# Minibinder design against a DUF2147 domain-containing protein

The target is a DUF2147 domain-containing protein from Oxalobacteraceae, and the binder is a 78-residue minibinder with three helices.

Target sequence: MTNLSQRLLSKLAASCILISTFAQAQQPAQQGTAAESGRWITESGNLEVDIAPCGTDMCGTIVRVIANRSMSNPTVAMQPTNAGSPLGKKILFDLKPAEQGGWQGHIYNRENDKTYNSLIALIAPDQLKLTVYEDTPAHGKTQVWKRPDAQVPQ

Starting binder: SREIQMHYEALASFVISLIRRHEAGKITPAEILKRLRRYERSMRKKYPAIYEYFKKLFRDLKEVLEEEIARRAAAARA

In silico complex, binder last:
């Protein structure tokens, strides 16, 4: 571990002490809730996905269907391989901690019935970057998923 | 509070991810600083009351990165 890495980690640890009456018992986020977990709206806006622990991995499950637009052409309806409701479908799975940070696993594409590799990581408090690829992340495509807006338009 | 803890965990995960990329030789301190500033601006805009609890942490993280960038610039002149 480099000196830069140690100095950055030290600042994170020092800030954690502000809530330390709770922290010395456990590291709750590391045990029960990853920062990438919770509710996310897919880049197309079609789906709300809940990312949560599933056994020893993390999984993403469709919890709400918002729209049915094609990801490749948003002006047309998506033509899924089967007609069944996607609700409850596990579309992210086998997510394990990635060596370079974030999570690495698989993503299922309903439009073409294919499973791809995926890397996921936060890029902002409300933005999750997904890299979807077959052979290497460098040849992959990126999506950005966003937190559901808790605020209705006012 | 639980809300503050959630935001701390998200920021910590984000920084740790960048540290791991840096250890793998995939990102420079300057690029880390750029991404950290973007994260900070997003938090300040979307969660201004919560951001007040994190101002010092962002300042401290940026200072570490700025010092490292300066150290590398000085080393490159030598």
């Amino acid at each position: 571990m480099t000196n830069l890495s140690q100095r950055l980690l030290s600042k994170l640890a020092a800030s954690c002490i502000l809530i330390s009456t709770f922290a010395q018992a456990q590291q709750p986020a590391q045990q029960g809730t990853a920062a990438e977990s919770g509710r996310w709206i897919t880049e197309s806006g079609n789906l709300e996905v809940d990312i949560a622990p599933c056994g020893t991995d993390m999984c993403g499950t469709i919890v709400r269907v918002i729209a049915n637009r094609s990801m490749s052409n948003p002006t047309v309806a998506m033509q899924p391989t089967n007609a069944g409701s996607p609700l409850g479908k596990k579309i992210l799975f086998d997510l394990k901690p990635a060596e370079q940070g974030g999570w690495q696993g698989h993503i299922y594409n309903r439009e073409n019935d294919k499973t791809y590799n995926s890397l996921i990581a936060l890029i902002a408090p409300d933005q999750l970057k997904l890299t979807v690829y077959e052979d290497t992340p460098a040849h992959g495509k990126t999506q950005v998923w966003k937190r559901p807006d808790a605020q209705v338009p006012q | 509070s639980r809300e503050i803890q959630m935001h701390y965990e998200a920021l910590a995960s984000f920084v740790i991810s960048l540290i791991r990329r840096h250890e793998a030789g995939k990102i420079t301190p300057a690029e880390i600083l750029k991404r950290l500033r973007r994260y900070e601006r997003s938090m300040r805009k979307k969660y201004p009351a919560i951001y007040e609890y994190f101002k010092k942490l962002f300042r401290d993280l940026k200072e570490v990165l700025e010092e490292e960038i300066a150290r590398r610039a000085a080393a490159a002149r030598a």

The site includes the target's N-terminal helix, where Leu4, Leu8, Leu9 and Leu12 lie alongside Arg7 and Lys11. It extends to a loop bearing Glu99 and Gln100, and to the strands and loop from Leu122 to Gln127.

All structures and binding effects here are computed, not measured. Every substitution is in the binder, and each trial is compared with the reference, the best design up to that point.

## Trial 1

With glutamate in place of Lys46 (helix 2) and tyrosine in place of Leu61 (helix 3), predicted affinity falls sharply. The variant has no reliable placement on the target. Lys46 forms a salt bridge with target Asp126, which glutamate would repel, while Leu61 rests against target Leu8, where tyrosine may be too bulky. Either substitution could be responsible, and neither is kept.

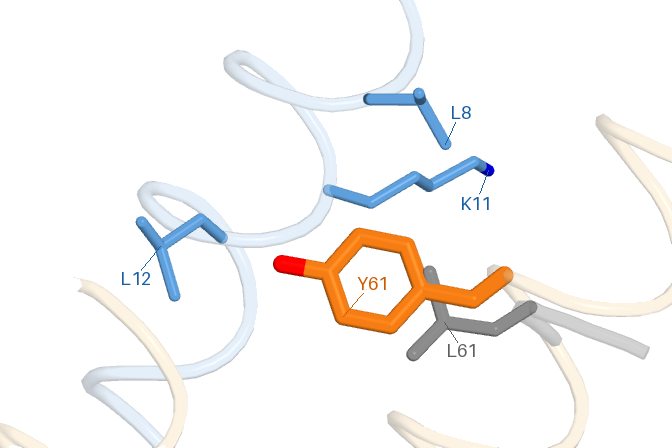
Tyrosine in place of Leu61 near target Leu8, Lys11 and Leu12, with the old side chain gray, the new one orange and target residues blue. In every panel, a dashed line is a polar contact in that particular model; a bond that most other predictions lack is treated as absent in the text.

## Trial 2

Glutamine in place of Arg20, in helix 1, makes predicted binding weaker. Arginine hydrogen-bonds to the backbone of target Ala98 and lies against Gln100, whereas the variant cannot be docked with confidence. Losing a positive charge near target Glu99 may be the cause. Arg20 stays.

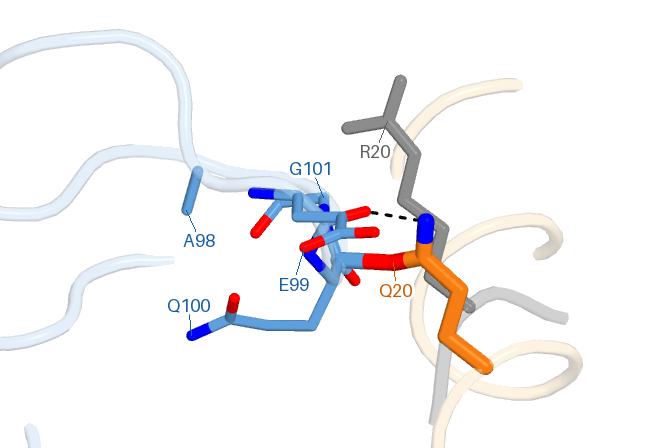
Glutamine in place of Arg20, beside target residues Ala98 to Gly101.

## Trial 3

Asparagine in place of Asp60, in helix 3, leaves predicted affinity about the same. Both side chains touch target Lys11, so the negative charge seems dispensable. Elsewhere, binder Glu23 loses its contacts with target Met1 and Thr2, at no evident net cost. The reference is unchanged.

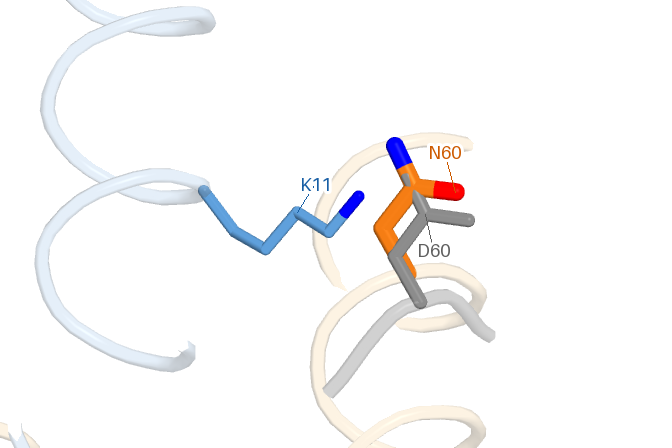
Asparagine in place of Asp60, next to target Lys11.

## Trial 4

With asparagine in place of Glu9 (helix 1) and isoleucine in place of Leu65 (helix 3), predicted affinity rises. Position 9 only grazes target Thr33 and Ala35, before and after. Isoleucine keeps leucine's hydrophobic contact with target Leu8 but not the one with Leu4. These contacts do not explain the gain, and both substitutions enter the reference together.

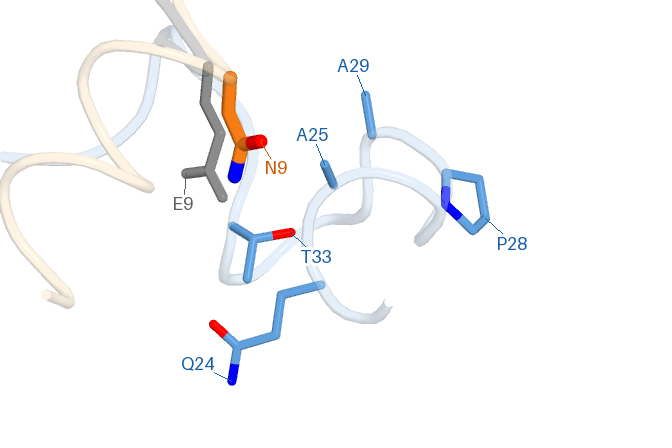
Asparagine in place of Glu9, shown with target Gln24, Ala25, Pro28, Ala29 and Thr33.

## Trial 5

Lysine in place of Arg20, in helix 1, makes the modelled interaction stronger. Arginine leans on target Gln100, while lysine only brushes Glu99. Given the result with glutamine, a positive charge near this acidic residue may help, although the contacts do not show why lysine outdoes arginine. Lys20 is carried forward.

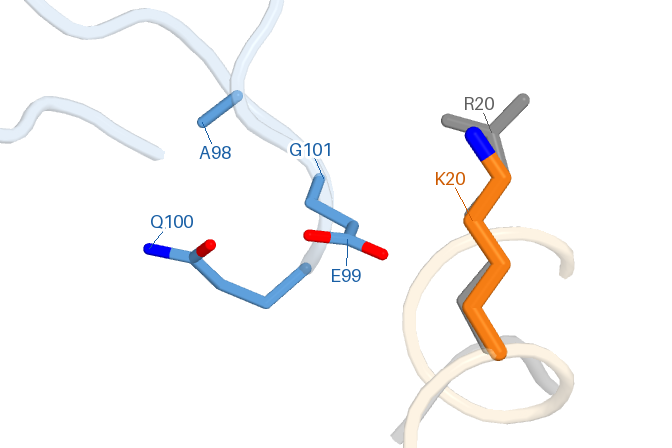
Lysine in place of Arg20, beside target residues Ala98 to Gly101.

## Trial 6

A design with phenylalanine in place of Leu57 and valine in place of Ile65, both in helix 3, is predicted to bind worse. Phenylalanine adds target Leu12 to the existing contacts with Lys11 and Ser15, but the shorter valine scarcely reaches Leu4 and Leu8. Binder Leu61 also loses Leu8, and binder Ile16 takes over from Ala12 against target Leu12. Looser packing around Leu8 may outweigh the added contact. Both substitutions are dropped.

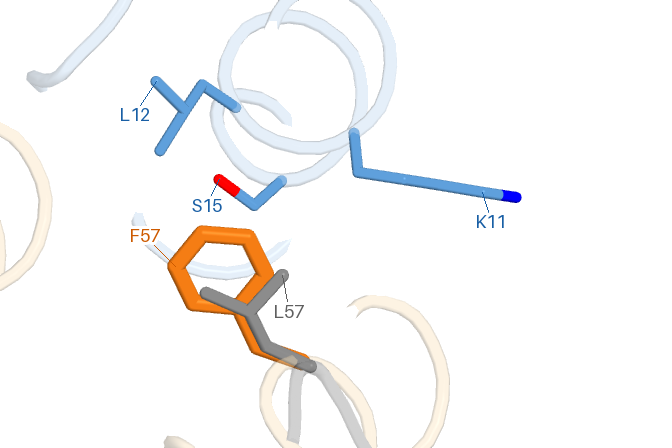
Phenylalanine in place of Leu57, with target Lys11, Leu12 and Ser15.

## Trial 7

Predicted affinity is essentially unchanged by arginine in place of Glu3, early in helix 1. Neither side chain makes a lasting contact with the target, which probably explains why reversing the charge matters so little. The reference keeps Glu3.

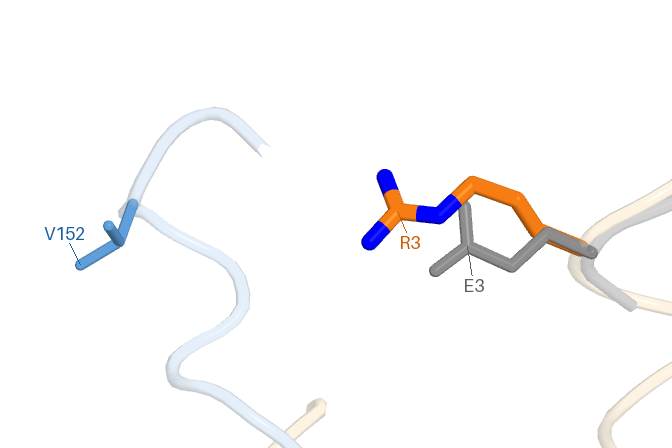
Arginine in place of Glu3, shown with target Val152.

## Trial 8

With aspartate in place of Ser42, in helix 2, predicted affinity decreases steeply. Serine hydrogen-bonds to target Asp126, and the variant has no dependable binding position. Aspartate would bring two negative charges together, so repulsion is a likely cause. Ser42 is retained.

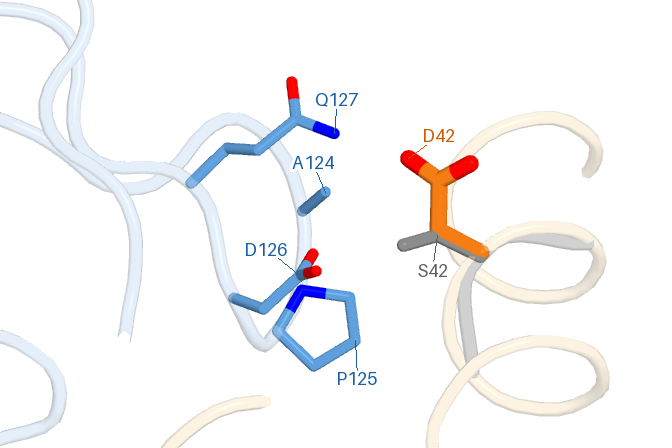
Aspartate in place of Ser42, overlaid on the earlier design's pose beside target residues Ala124 to Gln127.

## Trial 9

Tryptophan in place of Glu23 (helix 1) and serine in place of Pro29 (helix 2) make the modelled interaction weaker. Glutamate lies against target Met1, Thr2 and Ser5, hydrogen-bonding to Ser5 and to the side chain and backbone of Thr2. Tryptophan merely skims Met1. Serine retains little of proline's contact with target Leu4, and binder His22 loses Thr2. The hold on the target's N-terminus appears to loosen at both positions, and the pair is discarded.

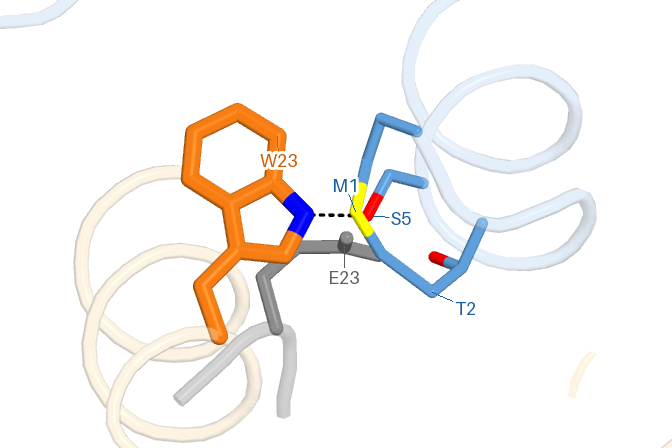
Tryptophan in place of Glu23, near target Met1, Thr2 and Ser5.

## Trial 10

With glutamate in place of Lys46 (helix 2) and methionine in place of Leu61 (helix 3), predicted binding is much weaker. In the reference, Lys46 touches target Asp126 and forms a salt bridge with Asp149, and Leu61 meets Leu8. The variant's placement is uncertain. Methionine is a milder replacement than the tyrosine of trial 1, so suspicion falls on the shared glutamate, though it is not tested alone. Neither substitution is kept.

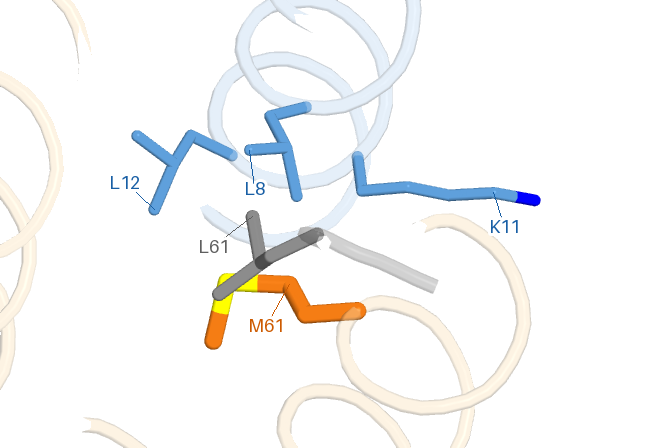
Methionine in place of Leu61, near target Leu8, Lys11 and Leu12.

## Trial 11

This trial puts asparagine in place of Lys20 and tyrosine in place of Glu23 in helix 1, with tyrosine in place of Lys46 in helix 2. Predicted affinity falls. Position 20 trades a faint contact with target Glu99 for one with Gln100. Tyr23 only grazes target Met1, giving up the hydrogen bonds to Thr2 and Ser5. Tyr46 still touches target Asp126 but cannot form the salt bridge with Asp149. A new contact between binder Met6 and target Thr33 apparently does not make up for these losses, and the reference stands.

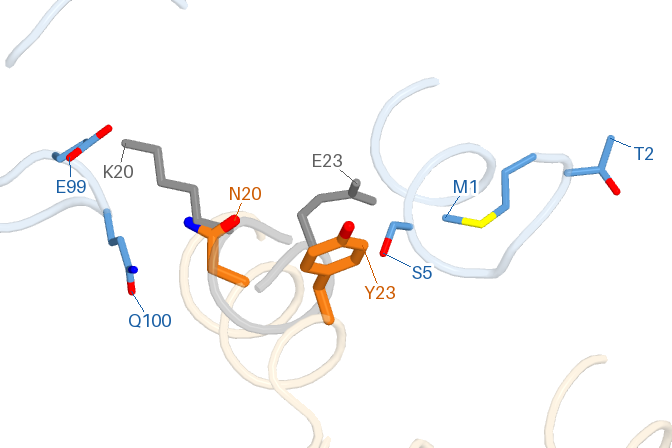
Tyrosine in place of Glu23 and asparagine in place of Lys20, with target Met1, Thr2, Ser5, Glu99 and Gln100.

## Trial 12

With arginine in place of Tyr39, in helix 2, the design is predicted to bind far worse. The tyrosine ring covers target Ala124 and Pro125, a small nonpolar surface that a flexible, charged side chain probably suits poorly. No trustworthy complex emerges for the variant, and Tyr39 stays.

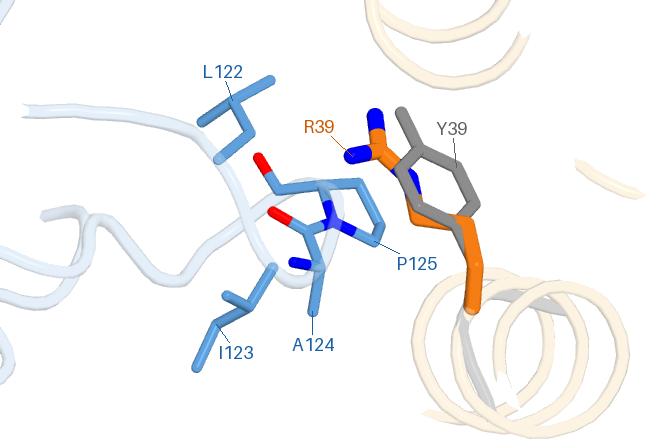
Arginine in place of Tyr39, overlaid on the earlier design's pose beside target residues Leu122 to Pro125.

## Trial 13

Isoleucine in place of Phe14 and threonine in place of Ser17 (helix 1), together with aspartate in place of Glu68 (helix 3), make predicted binding much weaker. In the reference, Phe14 lightly touches target Leu122 and Ile123, Ser17 skims Gln100 to Gly102, and Glu68 rests on Leu4. The variant is not reliably positioned. Two new beta-branched residues may strain helix 1, and aspartate has less reach than glutamate, but the effects cannot be separated. All three are dropped.

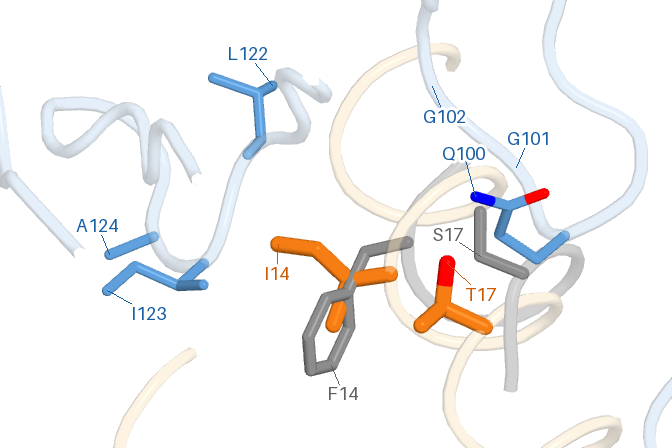
Isoleucine in place of Phe14 and threonine in place of Ser17, with target Gln100 to Gly102 and Leu122 to Ala124.

## Trial 14

With methionine in place of Ile27 (a loop) and phenylalanine in place of Met43 (helix 2), predicted affinity holds about level. Position 27 has no persistent target contact either way. Phenylalanine sits more fully against target Pro125 than methionine does, but binder His22 loses Thr2 and binder Ser42 loses its hydrogen bond to Asp126. Gains and losses may cancel, and the reference is unchanged.

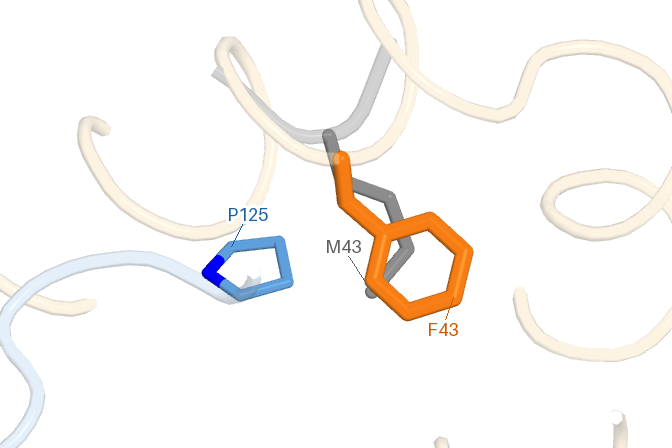
Phenylalanine in place of Met43, next to target Pro125.

## Trial 15

The modelled interaction gets much weaker with valine in place of Ile16 (helix 1) and glutamine in place of Met43 (helix 2). Ile16 makes slight contact with target Leu9 and Leu12, as Met43 does with Pro125, and the variant's binding position is unresolved. Such light contacts hardly explain so large a drop, though a smaller or more polar side chain may suit these nonpolar surfaces less well. Neither substitution is kept.

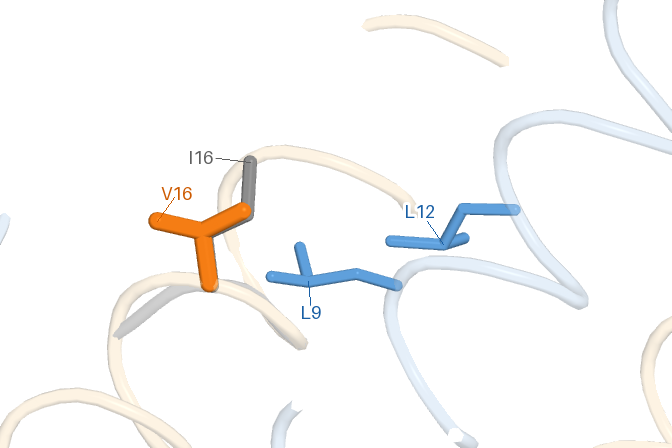
Valine in place of Ile16, overlaid on the earlier design's pose near target Leu9 and Leu12.

## Trial 16

Predicted affinity increases with glutamine in place of Arg21, in helix 1. Arginine only brushes target Gln100, whereas the new residue hydrogen-bonds to it through its own backbone. Binder Arg38 also gains contact with target Ile123, so a small repositioning may underlie the improvement. The His22 contact with target Thr2 and the Ser42 bond to target Asp126 both disappear, suggesting that trial 8 reflects repulsion more than a lost bond. Gln21 joins the reference.

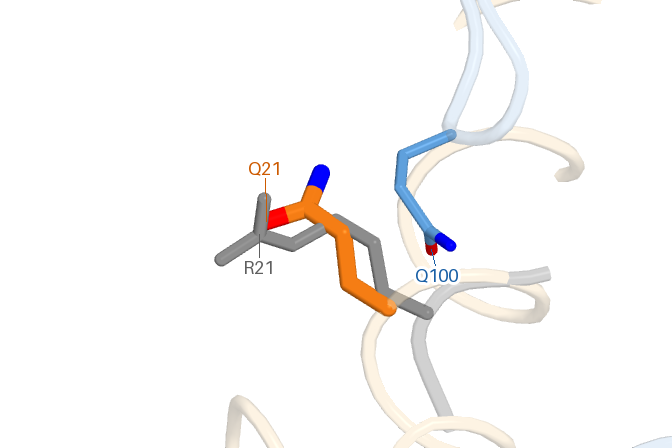
Glutamine in place of Arg21, next to target Gln100.

## Trial 17

With glutamine in place of Tyr8 and phenylalanine in place of His22 (helix 1), plus proline in place of Ala24 (the following loop), predicted binding is stronger. Tyr8 hydrogen-bonds to the backbone of target Leu12 and lies against Cys16 and Ile19, while glutamine just grazes Cys16. Proline gives up alanine's faint contact with target Gln100. Phenylalanine, however, settles against target Thr2 and Leu4, which histidine only skims. This nonpolar packing could account for the gain, but no variant isolates it. All three are carried forward.

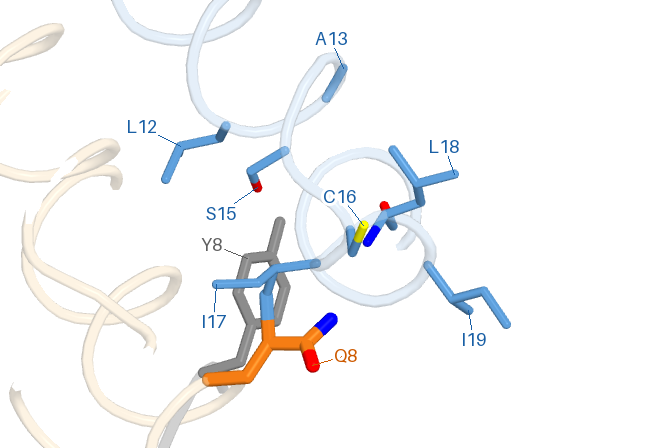
Glutamine in place of Tyr8, with target Leu12, Ala13 and Ser15 to Ile19.

## Trial 18

With leucine in place of Phe14 (helix 1), lysine in place of Glu67 and arginine in place of Glu68 (both helix 3), predicted affinity falls sharply. In the reference, Phe14 rests on target Ile123, Glu67 forms a salt bridge with Arg7, and Glu68 touches Leu4. The variant cannot be placed with confidence. The new positive charges may repel target Arg7, and leucine may cover Ile123 less well than an aromatic ring. None is kept.

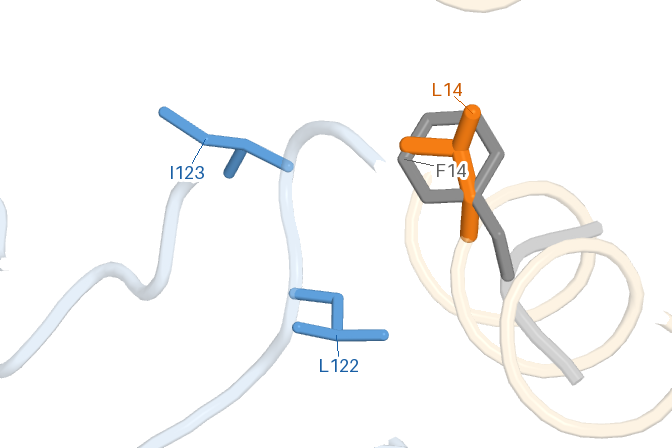
Leucine in place of Phe14, near target Leu122 and Ile123.

## The final design

The best design comes from trial 17. It is predicted to bind far better than the start, and its interface is modelled with confidence. The carried substitutions give it Gln8, Asn9, Lys20, Gln21, Phe22, Pro24 and Ile65.

Final binder: SREIQMHQNALASFVISLIKQFEPGKITPAEILKRLRRYERSMRKKYPAIYEYFKKLFRDLKEVIEEEIARRAAAARA

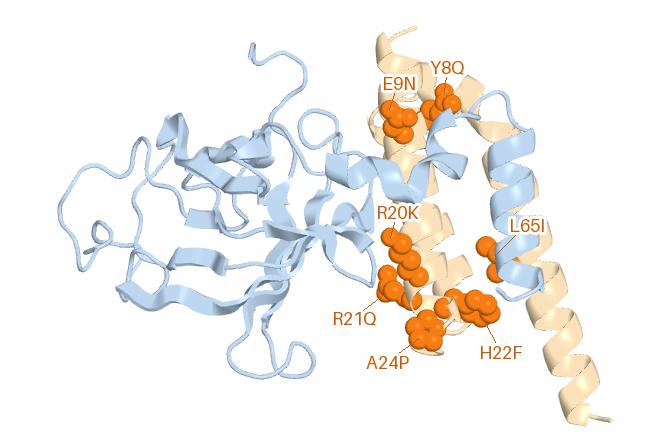
The final complex, with the target pale blue, the binder pale orange and side chains that differ from the start as orange spheres.

## What the target wants

The predictions favor nonpolar side chains along the target's N-terminal helix. Binder Val15, Ile19, Leu61, Val64 and Ile65 meet its leucines, with Phe22 and Pro29 against target Leu4. At the ends of this surface or along its edge, binder Glu23 hydrogen-bonds to target Thr2 and Ser5, and binder Glu67 pairs with target Arg7.

Across the site, the predictions favor aromatic Phe14 and Tyr39 over the target's Ile123 to Pro125, and a nonpolar residue at binder position 43. Near target Asp126, they favor serine at position 42 and lysine at 46. Beside target Glu99 and Gln100, they favor lysine at position 20 and glutamine at 21, although in the final complex Gln100 is engaged by binder Ser17 and Lys20.

The clearest things to avoid, each tested alone, are aspartate at binder position 42, arginine at 39 and glutamine at 20. Combined substitutions also argue, less directly, against glutamate at 46, aromatics at 23, positive charges at 67 and 68, and smaller side chains at 14, 16, 65 and 68.